Target, a PagL-family outer membrane lipid A 3-O-deacylase from Geotalea: MKTLPVMILLFLALNLSPPPANAQEGLKSIGIRSGISAKKKHEYFHQYEMFTEYGLPWDWRGDSGWGLGVKLDASAGALYGGKAIGFIGTLGPGFSFSKGNRGFAADIGSSLVILNKRNFGTQNFAGKLQFLIYLGLNYRFDNGLGLGYRIQHMSNAGLYNSVNPGLDLHMAAISWNF

Starting design, a 64-residue minibinder: NDILGLLFSFLGFNIAAYLYDVVRERREERGDDDDDDDEEEIEANRELMQFFAALFIRNLRRIL

Structure prediction before any mutation:
């Protein structure tokens, strides 16, 4: 099963060299995120991840330059909590309100989450498949550097459980924006 | 289009799931003397989750 994530990433990489046809499409950014629990539930968590964002064709933009764009956000990393470490991977859409490819942006998005463990100490997520929603702000400097913050909530949406309180994180991000 | 609809319904589902979790957690902190408004809100959020899940599945089937 380790070959499937590598194959997905390789497929994405092979498709990141498109002809220049649409400035909204293609690789938008790569970076890292680090986060800590926003609410103490059963355990305190810390998360590190790498991420990439790929622009999708849909864009609704006014004459002022302000508009809404759609992107695909993918990440992979480590989740620490309850004296345990586990893998966390995410993939899902993001909806970004911004004025062009630099400056401030506000994002809302959601992802499907896969974990390799259900239990982190006394925190029982009940299943390896989870759902993530986030709300965030970021600033993309003219040289390509980006700094971001988001608050995010992960849960199983009631699919498995009577015991999963979810996970709320403050996430900080550093990115390179193309 | 159907792909954009899929993405939007997934976002809607996750927003509703968050609201469901928040109200449920608040109810558990209060104990057995629950406010009837909380129970109505939990059920409303569950119905909203079901709505967006159905939209997601509908859009998925139209793509496949």
């Amino acid at each position: 099963m380790k070959t499937l994530p590598v194959m997905i990433l390789l497929f994405l990489a092979l498709n990141l060299s498109p002809p220049p046809a649409n400035a909204q499409e293609g690789l938008k950014s790569i970076g890292i995120r680090s986060g800590i629990s926003a609410k103490k539930k059963h355990e305190y968590f810390h998360q590190y991840e790498m991420f990439t964002e790929y622009g999708l064709p849909w864009d609704w933009r006014g004459d002022s330059g302000w508009g809404l764009g759609v992107k695909l956000d993918a990440s992979a990393g480590a989740l620490y909590g309850g004296k345990a470490i586990g893998f966390i991977g995410t993939l899902g859409p993001g909806f970004s309100f911004s004025k062009g490819n630099r400056g401030f942006a506000a994002d809302i998005g959601s992802s499907l989450v896969i974990l390799n463990k259900r239990n982190f100490g006394t925190q029982n997520f009940a299943g390896k498949l989870q759902f993530l929603i986030y709300l965030g702000l970021n600033y993309r400097f003219d040289n390509g550097l980006g700094l971001g913050y988001r608050i995010q909530h992960m849960s199983n949406a009631g699919l498995y459980n009577s015991v999963n309180p979810g996970l709320d994180l403050h996430m900080a991000a550093i990115s390179w924006n193309f | 289009n159907d792909i954009l609809g899929l993405l939007f319904s997934f976002l809607g589902f996750n927003i509703a799931a968050y609201l469901y979790d928040v109200v449920r957690e608040r109810r558990e902190e209060r104990g057995d003397d629950d406010d009837d408004d909380d129970e109505e809100e939990i059920e409303a959020n569950r119905e909203l989750m079901q709505f967006f899940a159905a939209l997601f599945i509908r859009n998925l089937r139209r793509i496949l």

The site was a stretch of the target's strands and adjoining loops, running from Trp58 and Trp60 past Pro93, Phe95, Phe131 and Ile133 to the more polar His153, Ser155 and Lys41. The binder laid its first helix along it, with Leu4, Leu7, Phe10 and Leu11 on the hydrophobic part, Asn14 near the middle, and Asp21 and Glu25 at the polar end. Every structure and binding outcome described here was predicted by computer rather than measured.

## Round 1: L11Y, N14D

With the substitutions L11Y and N14D, the binder ranked far worse than the starting design, which remained the incumbent. Leu11 had rested on target Phe95 and Gly109, and Asn14 against Ser110, Phe131 and Ile133. The variant could not be placed reliably. A bulkier ring or a charge among hydrophobic neighbours could each have been responsible.

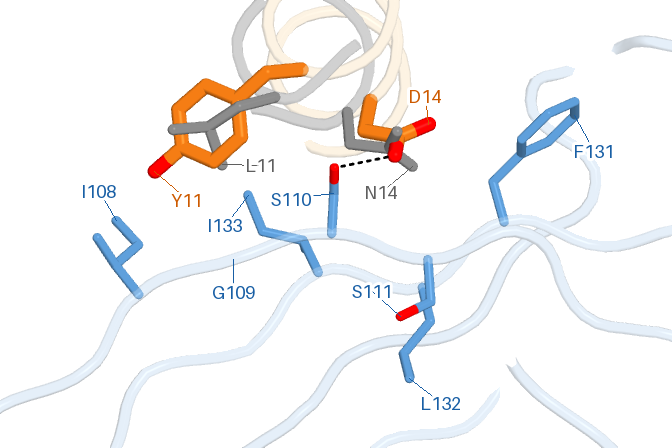
L11Y and N14D near target Gly109, Ser110, Phe131 and Ile133, with old side chains gray, new ones orange and target residues blue. Only one of the repeated predictions is pictured each time, with dashes for its possible hydrogen bonds; the text goes by what most predictions agree on, which may be fewer bonds.

## Round 2: N1D, R27K

N1D and R27K gave a design that ranked better and became the incumbent. Asp1 lay against target Trp58 just as Asn1 had, while position 27 of the first helix made no lasting contact as arginine or lysine. The contacts did not explain the gain.

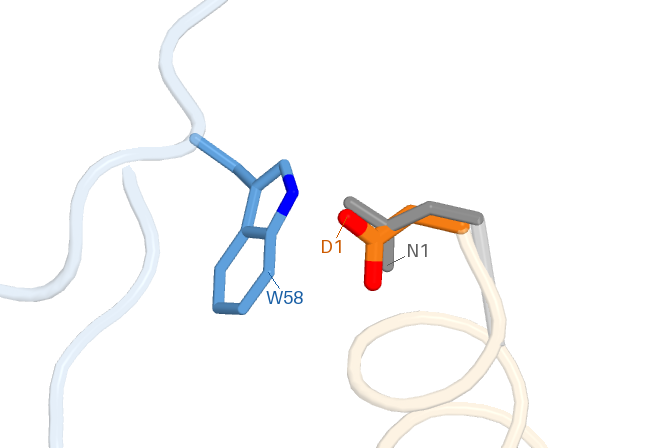
N1D beside target Trp58, with the old binder laid onto the new pose.

## Round 3: I3Y, L4F, F10N, A17I

The combination of I3Y, L4F, F10N and A17I was predicted to bind far more weakly and was dropped. Ile3 and Leu4 had met target Trp58, Ala17 had faced target Ala157, and Phe10 had nestled among target Pro93, Ser110, Ser111, Leu112 and Phe131. No dependable pose emerged. Trading that ring for a small amide was a plausible cause, though it was not tested alone.

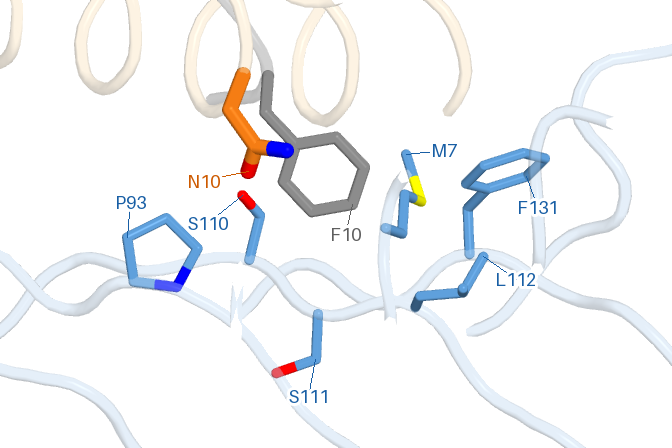
F10N, laid onto the earlier pose, near target Pro93, Ser110, Leu112 and Phe131.

## Round 4: F10A, I15M

After F10A and I15M, the modelled interaction got much weaker, so the incumbent stayed. Met15 kept the contact Ile15 had with target Ile133, but Ala10 only grazed target Ser110 and left the rest of the ring's site uncovered. Elsewhere, binder Asn14 gained a hydrogen bond to the backbone of target Leu132, and binder Glu25 lost a salt bridge to target Lys39. The missing ring seemed the likeliest cause.

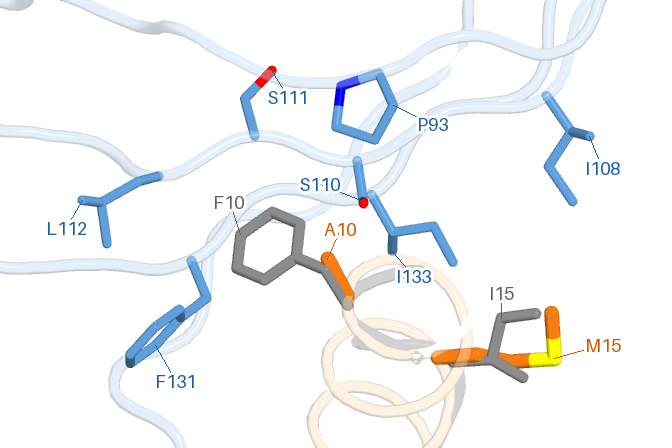
F10A and I15M with target Pro93, Ser110, Phe131 and Ile133.

## Round 5: I3V, L7M, V23A, L55Q

A variant carrying I3V, L7M, V23A and L55Q was predicted to bind more tightly and took over as incumbent. Leu7 had touched only target Pro93, whereas Met7 also reached Leu56, Trp58 and Val70. Val3 stayed on target Trp58, and positions 23 and 55 remained outside the interface.

Binder Phe8 now met target Phe95, and Asn14 hydrogen-bonded to the backbone of target Leu132. Meanwhile, Tyr18 left target Ile133, and Arg24 lost its bond to the backbone of target Asn164. Methionine's longer, flexible chain may have suited the hydrophobic patch, but its share of the gain was not isolated.

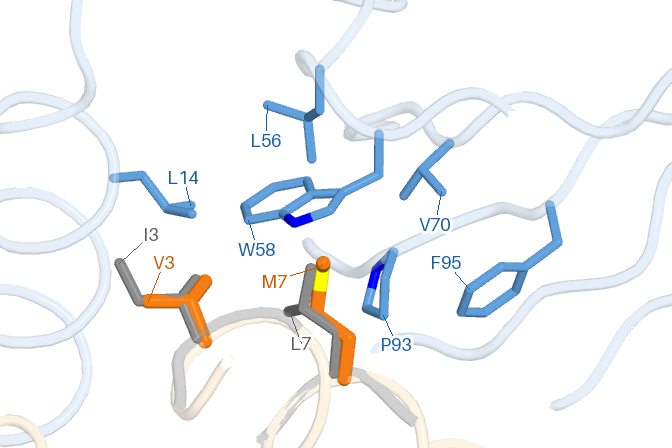
L7M and I3V with target Leu56, Trp58, Val70 and Pro93.

## Round 6: L6M, D37E, E39D

L6M, D37E and E39D left the ranking about the same and were not kept. Neither position 6 in the first helix nor positions 37 and 39 in the second engaged the target steadily, before or after. Each also kept its chemical character, which fitted the neutral result.

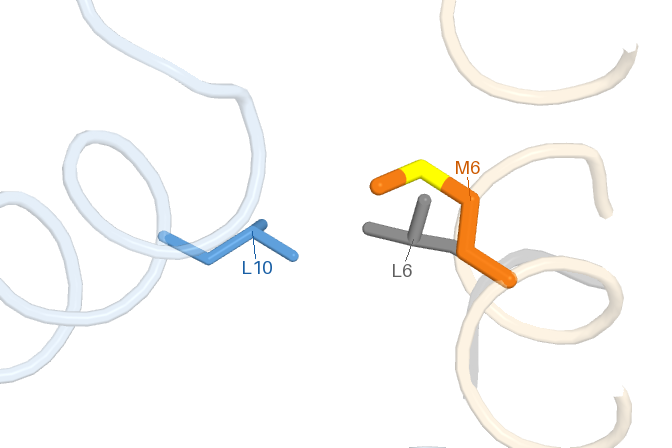
L6M near target Leu10.

## Round 7: E28R, E29P, L64R

The design ranked worse with E28R, E29P and L64R, and the incumbent was retained. Glu29 had formed a salt bridge with target Lys39, which proline could not replace. Arg28 brushed target Val163, as Glu28 had, and also Pro165, while the terminal residue 64 stayed clear. The lost charge pair, or proline's tendency to disrupt a helix, may have caused the decline.

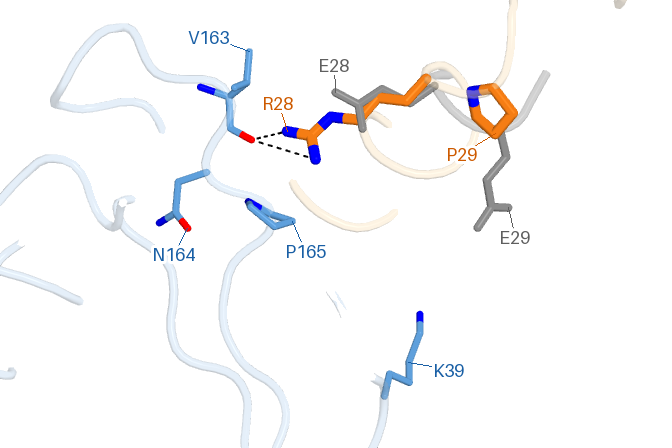
E28R and E29P with target Lys39, Val163 and Pro165.

## Round 8: A16G, E47R

Predicted binding was essentially unchanged by A16G and E47R, and neither was carried forward. Old and new residues alike, in the first and second helices respectively, lacked persistent target contacts. That probably explained why a glycine and a charge reversal were tolerated.

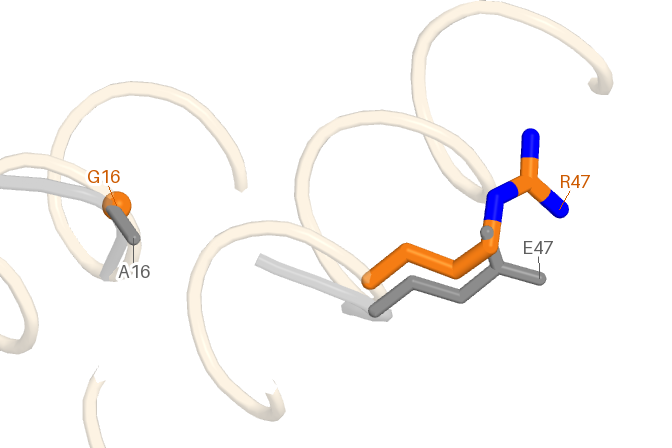
A16G and E47R, with no target residue close enough to draw.

## Round 9: F10I, L11S, N14D, D21Y

Together, F10I, L11S, N14D and D21Y ranked far worse and were discarded. Phe10 and Leu11 had supplied central hydrophobic packing, Asn14 had bonded to the target backbone, and Asp21 had hydrogen-bonded to target His153 and Ser155. The variant's placement was uncertain, and with packing and polar groups altered at once, no single substitution could be blamed.

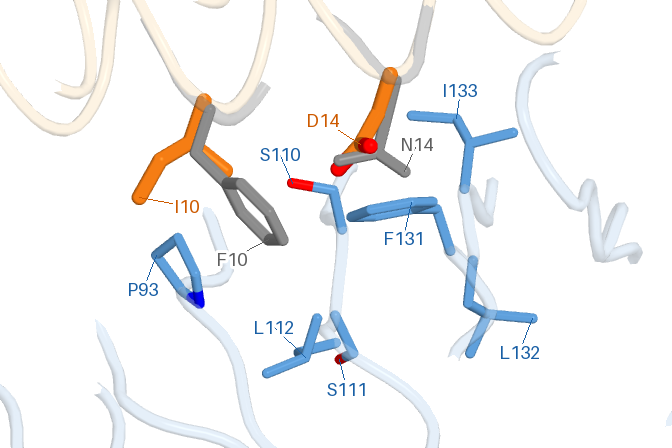
N14D and F10I, laid onto the earlier pose, near target Pro93, Ser110, Phe131 and Leu132.

## Round 10: M7F, N14K

M7F with N14K made the modelled interaction far weaker, leaving the incumbent in place. Met7 had fitted among target Leu56, Trp58, Val70 and Pro93, and Asn14 beside target Ser110, Leu132 and Ile133. No trustworthy pose showed their replacements. Designs with either charge at position 14 had now fared badly, suggesting a preference for a neutral residue, although each carried other substitutions.

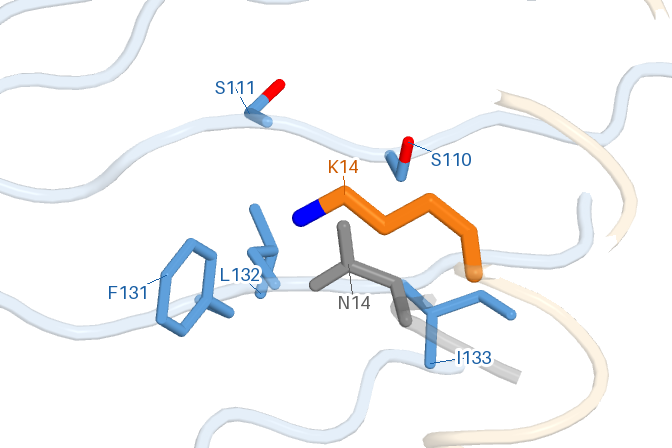
N14K with target Ser110, Phe131, Leu132 and Ile133.

## Round 11: L6E, F13W, I15A, D21E

Far weaker binding was predicted for L6E, F13W, I15A and D21E, so they were set aside. Phe13 had leaned on target Phe131 and Ala157, Ile15 on target Ile133, and Asp21 had bonded to target His153 and Ser155. The new contacts could not be established. Glutamate's extra length might have spoiled those hydrogen bonds, but altered packing at positions 13 and 15, or the charge at 6, could also have mattered.

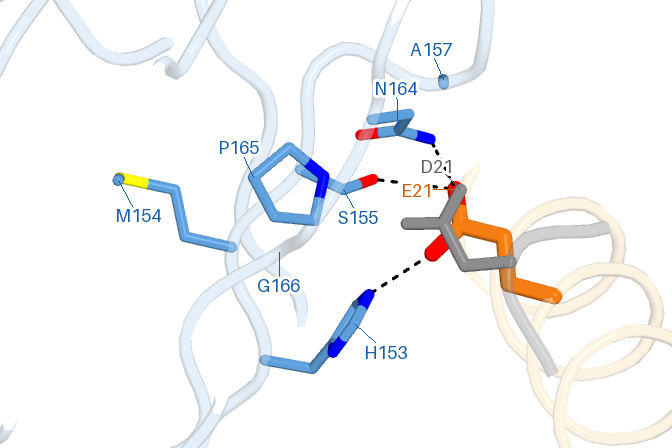
D21E with target His153, Ser155 and Asn164.

## Round 12: L6M, F8I, N59R

With L6M, F8I and N59R, the modelled interaction got stronger, and this design became the incumbent. Ile8 sat against target Phe95 as Phe8 had, so that contact did not require a ring. Positions 6 and 59 had no regular partner on the target in either design, and the contacts left the improvement unexplained.

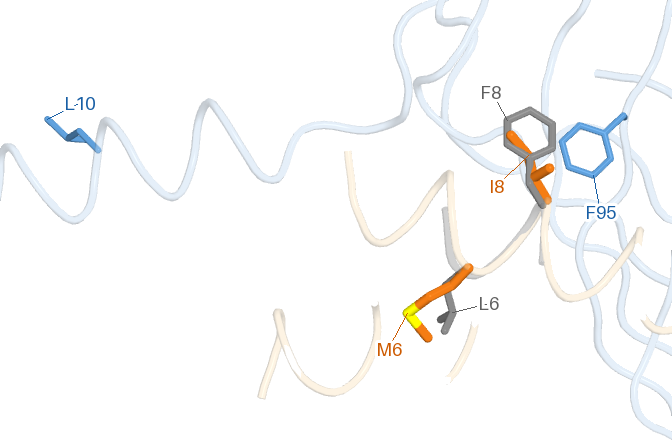
F8I and L6M with target Phe95 and Leu10.

## Round 13: L4W, Y18N

The pair L4W and Y18N ranked far worse and was not adopted. Leu4 had been tucked against target Trp58 and Trp60, and Tyr18 against target His153. The variant found no convincing position. Tryptophan may have crowded one site, or asparagine may have been too small to cover the other.

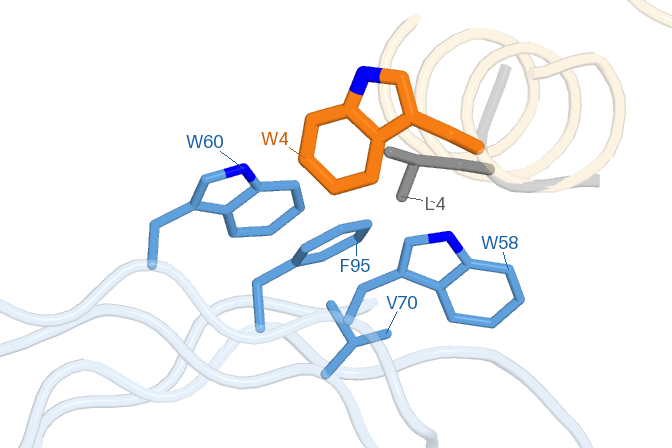
L4W, laid onto the earlier pose, near target Trp58, Trp60, Val70 and Phe95.

## Round 14: I8R, F10L, E29D

Given I8R, F10L and E29D, the binder was predicted to bind more weakly, and the incumbent stood. Arg8 only skimmed target Phe95, where Ile8 had packed. Leu10 kept target Pro93 and Ser110 and added a backbone hydrogen bond to the latter, but lost Ser111, Leu112 and Phe131. The shorter Asp29 no longer paired with target Lys39. Any of these losses could have contributed.

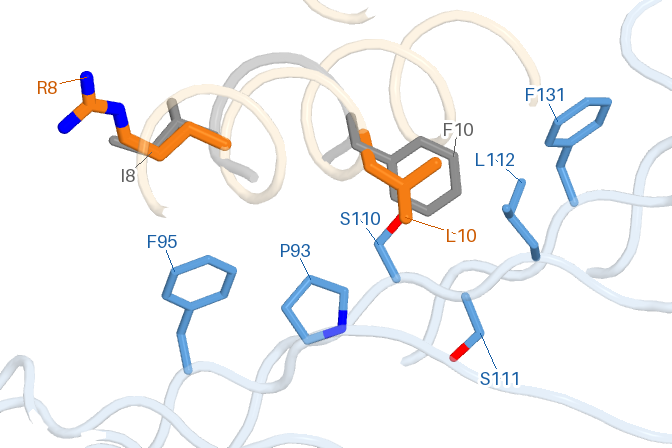
F10L and I8R with target Pro93, Phe95, Ser110 and Phe131.

## Round 15: F10L, L11I, A17Y

F10L, L11I and A17Y produced a design that ranked far worse and was rejected. Phe10 had reached from target Pro93 to Phe131, Leu11 had lain on target Phe95, Ile108 and Gly109, and Ala17 on target Ala157. This variant could not be positioned with confidence. Since the previous Leu10 design had kept a pose, isoleucine's different branching or tyrosine's bulk probably added to the damage.

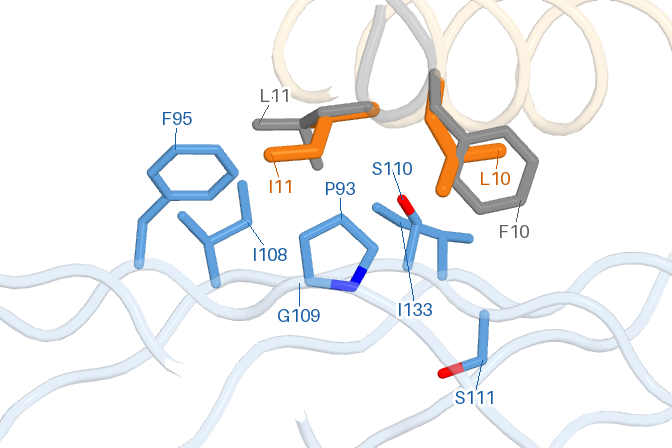
L11I and F10L, laid onto the earlier pose, near target Pro93, Phe95, Ile108 and Gly109.

## The final design

The best design came from round 12: DDVLGMMISFLGFNIAAYLYDVARERKEERGDDDDDDDEEEIEANRELMQFFAAQFIRRLRRIL

It carried N1D, I3V, L6M, L7M, F8I, V23A, R27K, L55Q and N59R, ranked far better than the start, and had a confidently predicted interface. The first helix dominated, with the second contributing only Met49 against target Ala157.

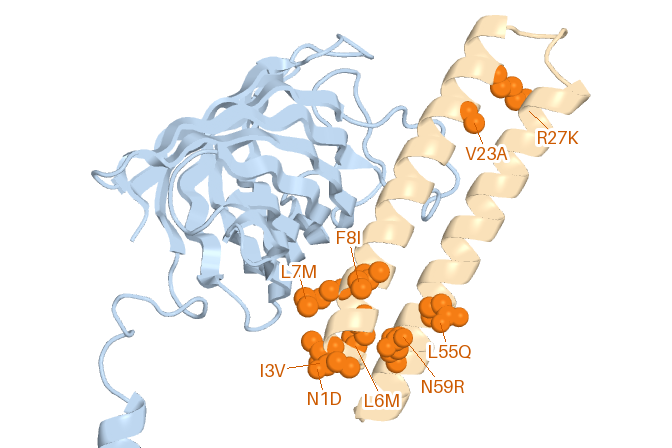
The final complex, with the target pale blue, the binder pale orange and side chains that differ from the start as orange spheres.

## What the target wanted

The predictions favored a continuous hydrophobic face on the binder's first helix: Leu4 against target Trp58 and Trp60, a flexible Met7 reaching target Leu56 and Val70, Ile8 and Leu11 on target Phe95, and an aromatic Phe10 between target Pro93 and Phe131. Binder Phe13, Ile15, a small Ala17 and Tyr18 extended that face. The favored polar residues were a neutral Asn14 at the backbone of target Leu132, a short acidic Asp21 at target His153 and Ser155, and glutamates at 25 and 29 facing the target's Lys39 and Lys41 loop.

Because substitutions always came in groups, the cautions remained inferences. The predictions went against designs that shrank Phe10, put a charge at 8 or 14, enlarged 4 or 17, or replaced Leu11, Asp21 or Glu29. Positions away from the interface generally offered more freedom.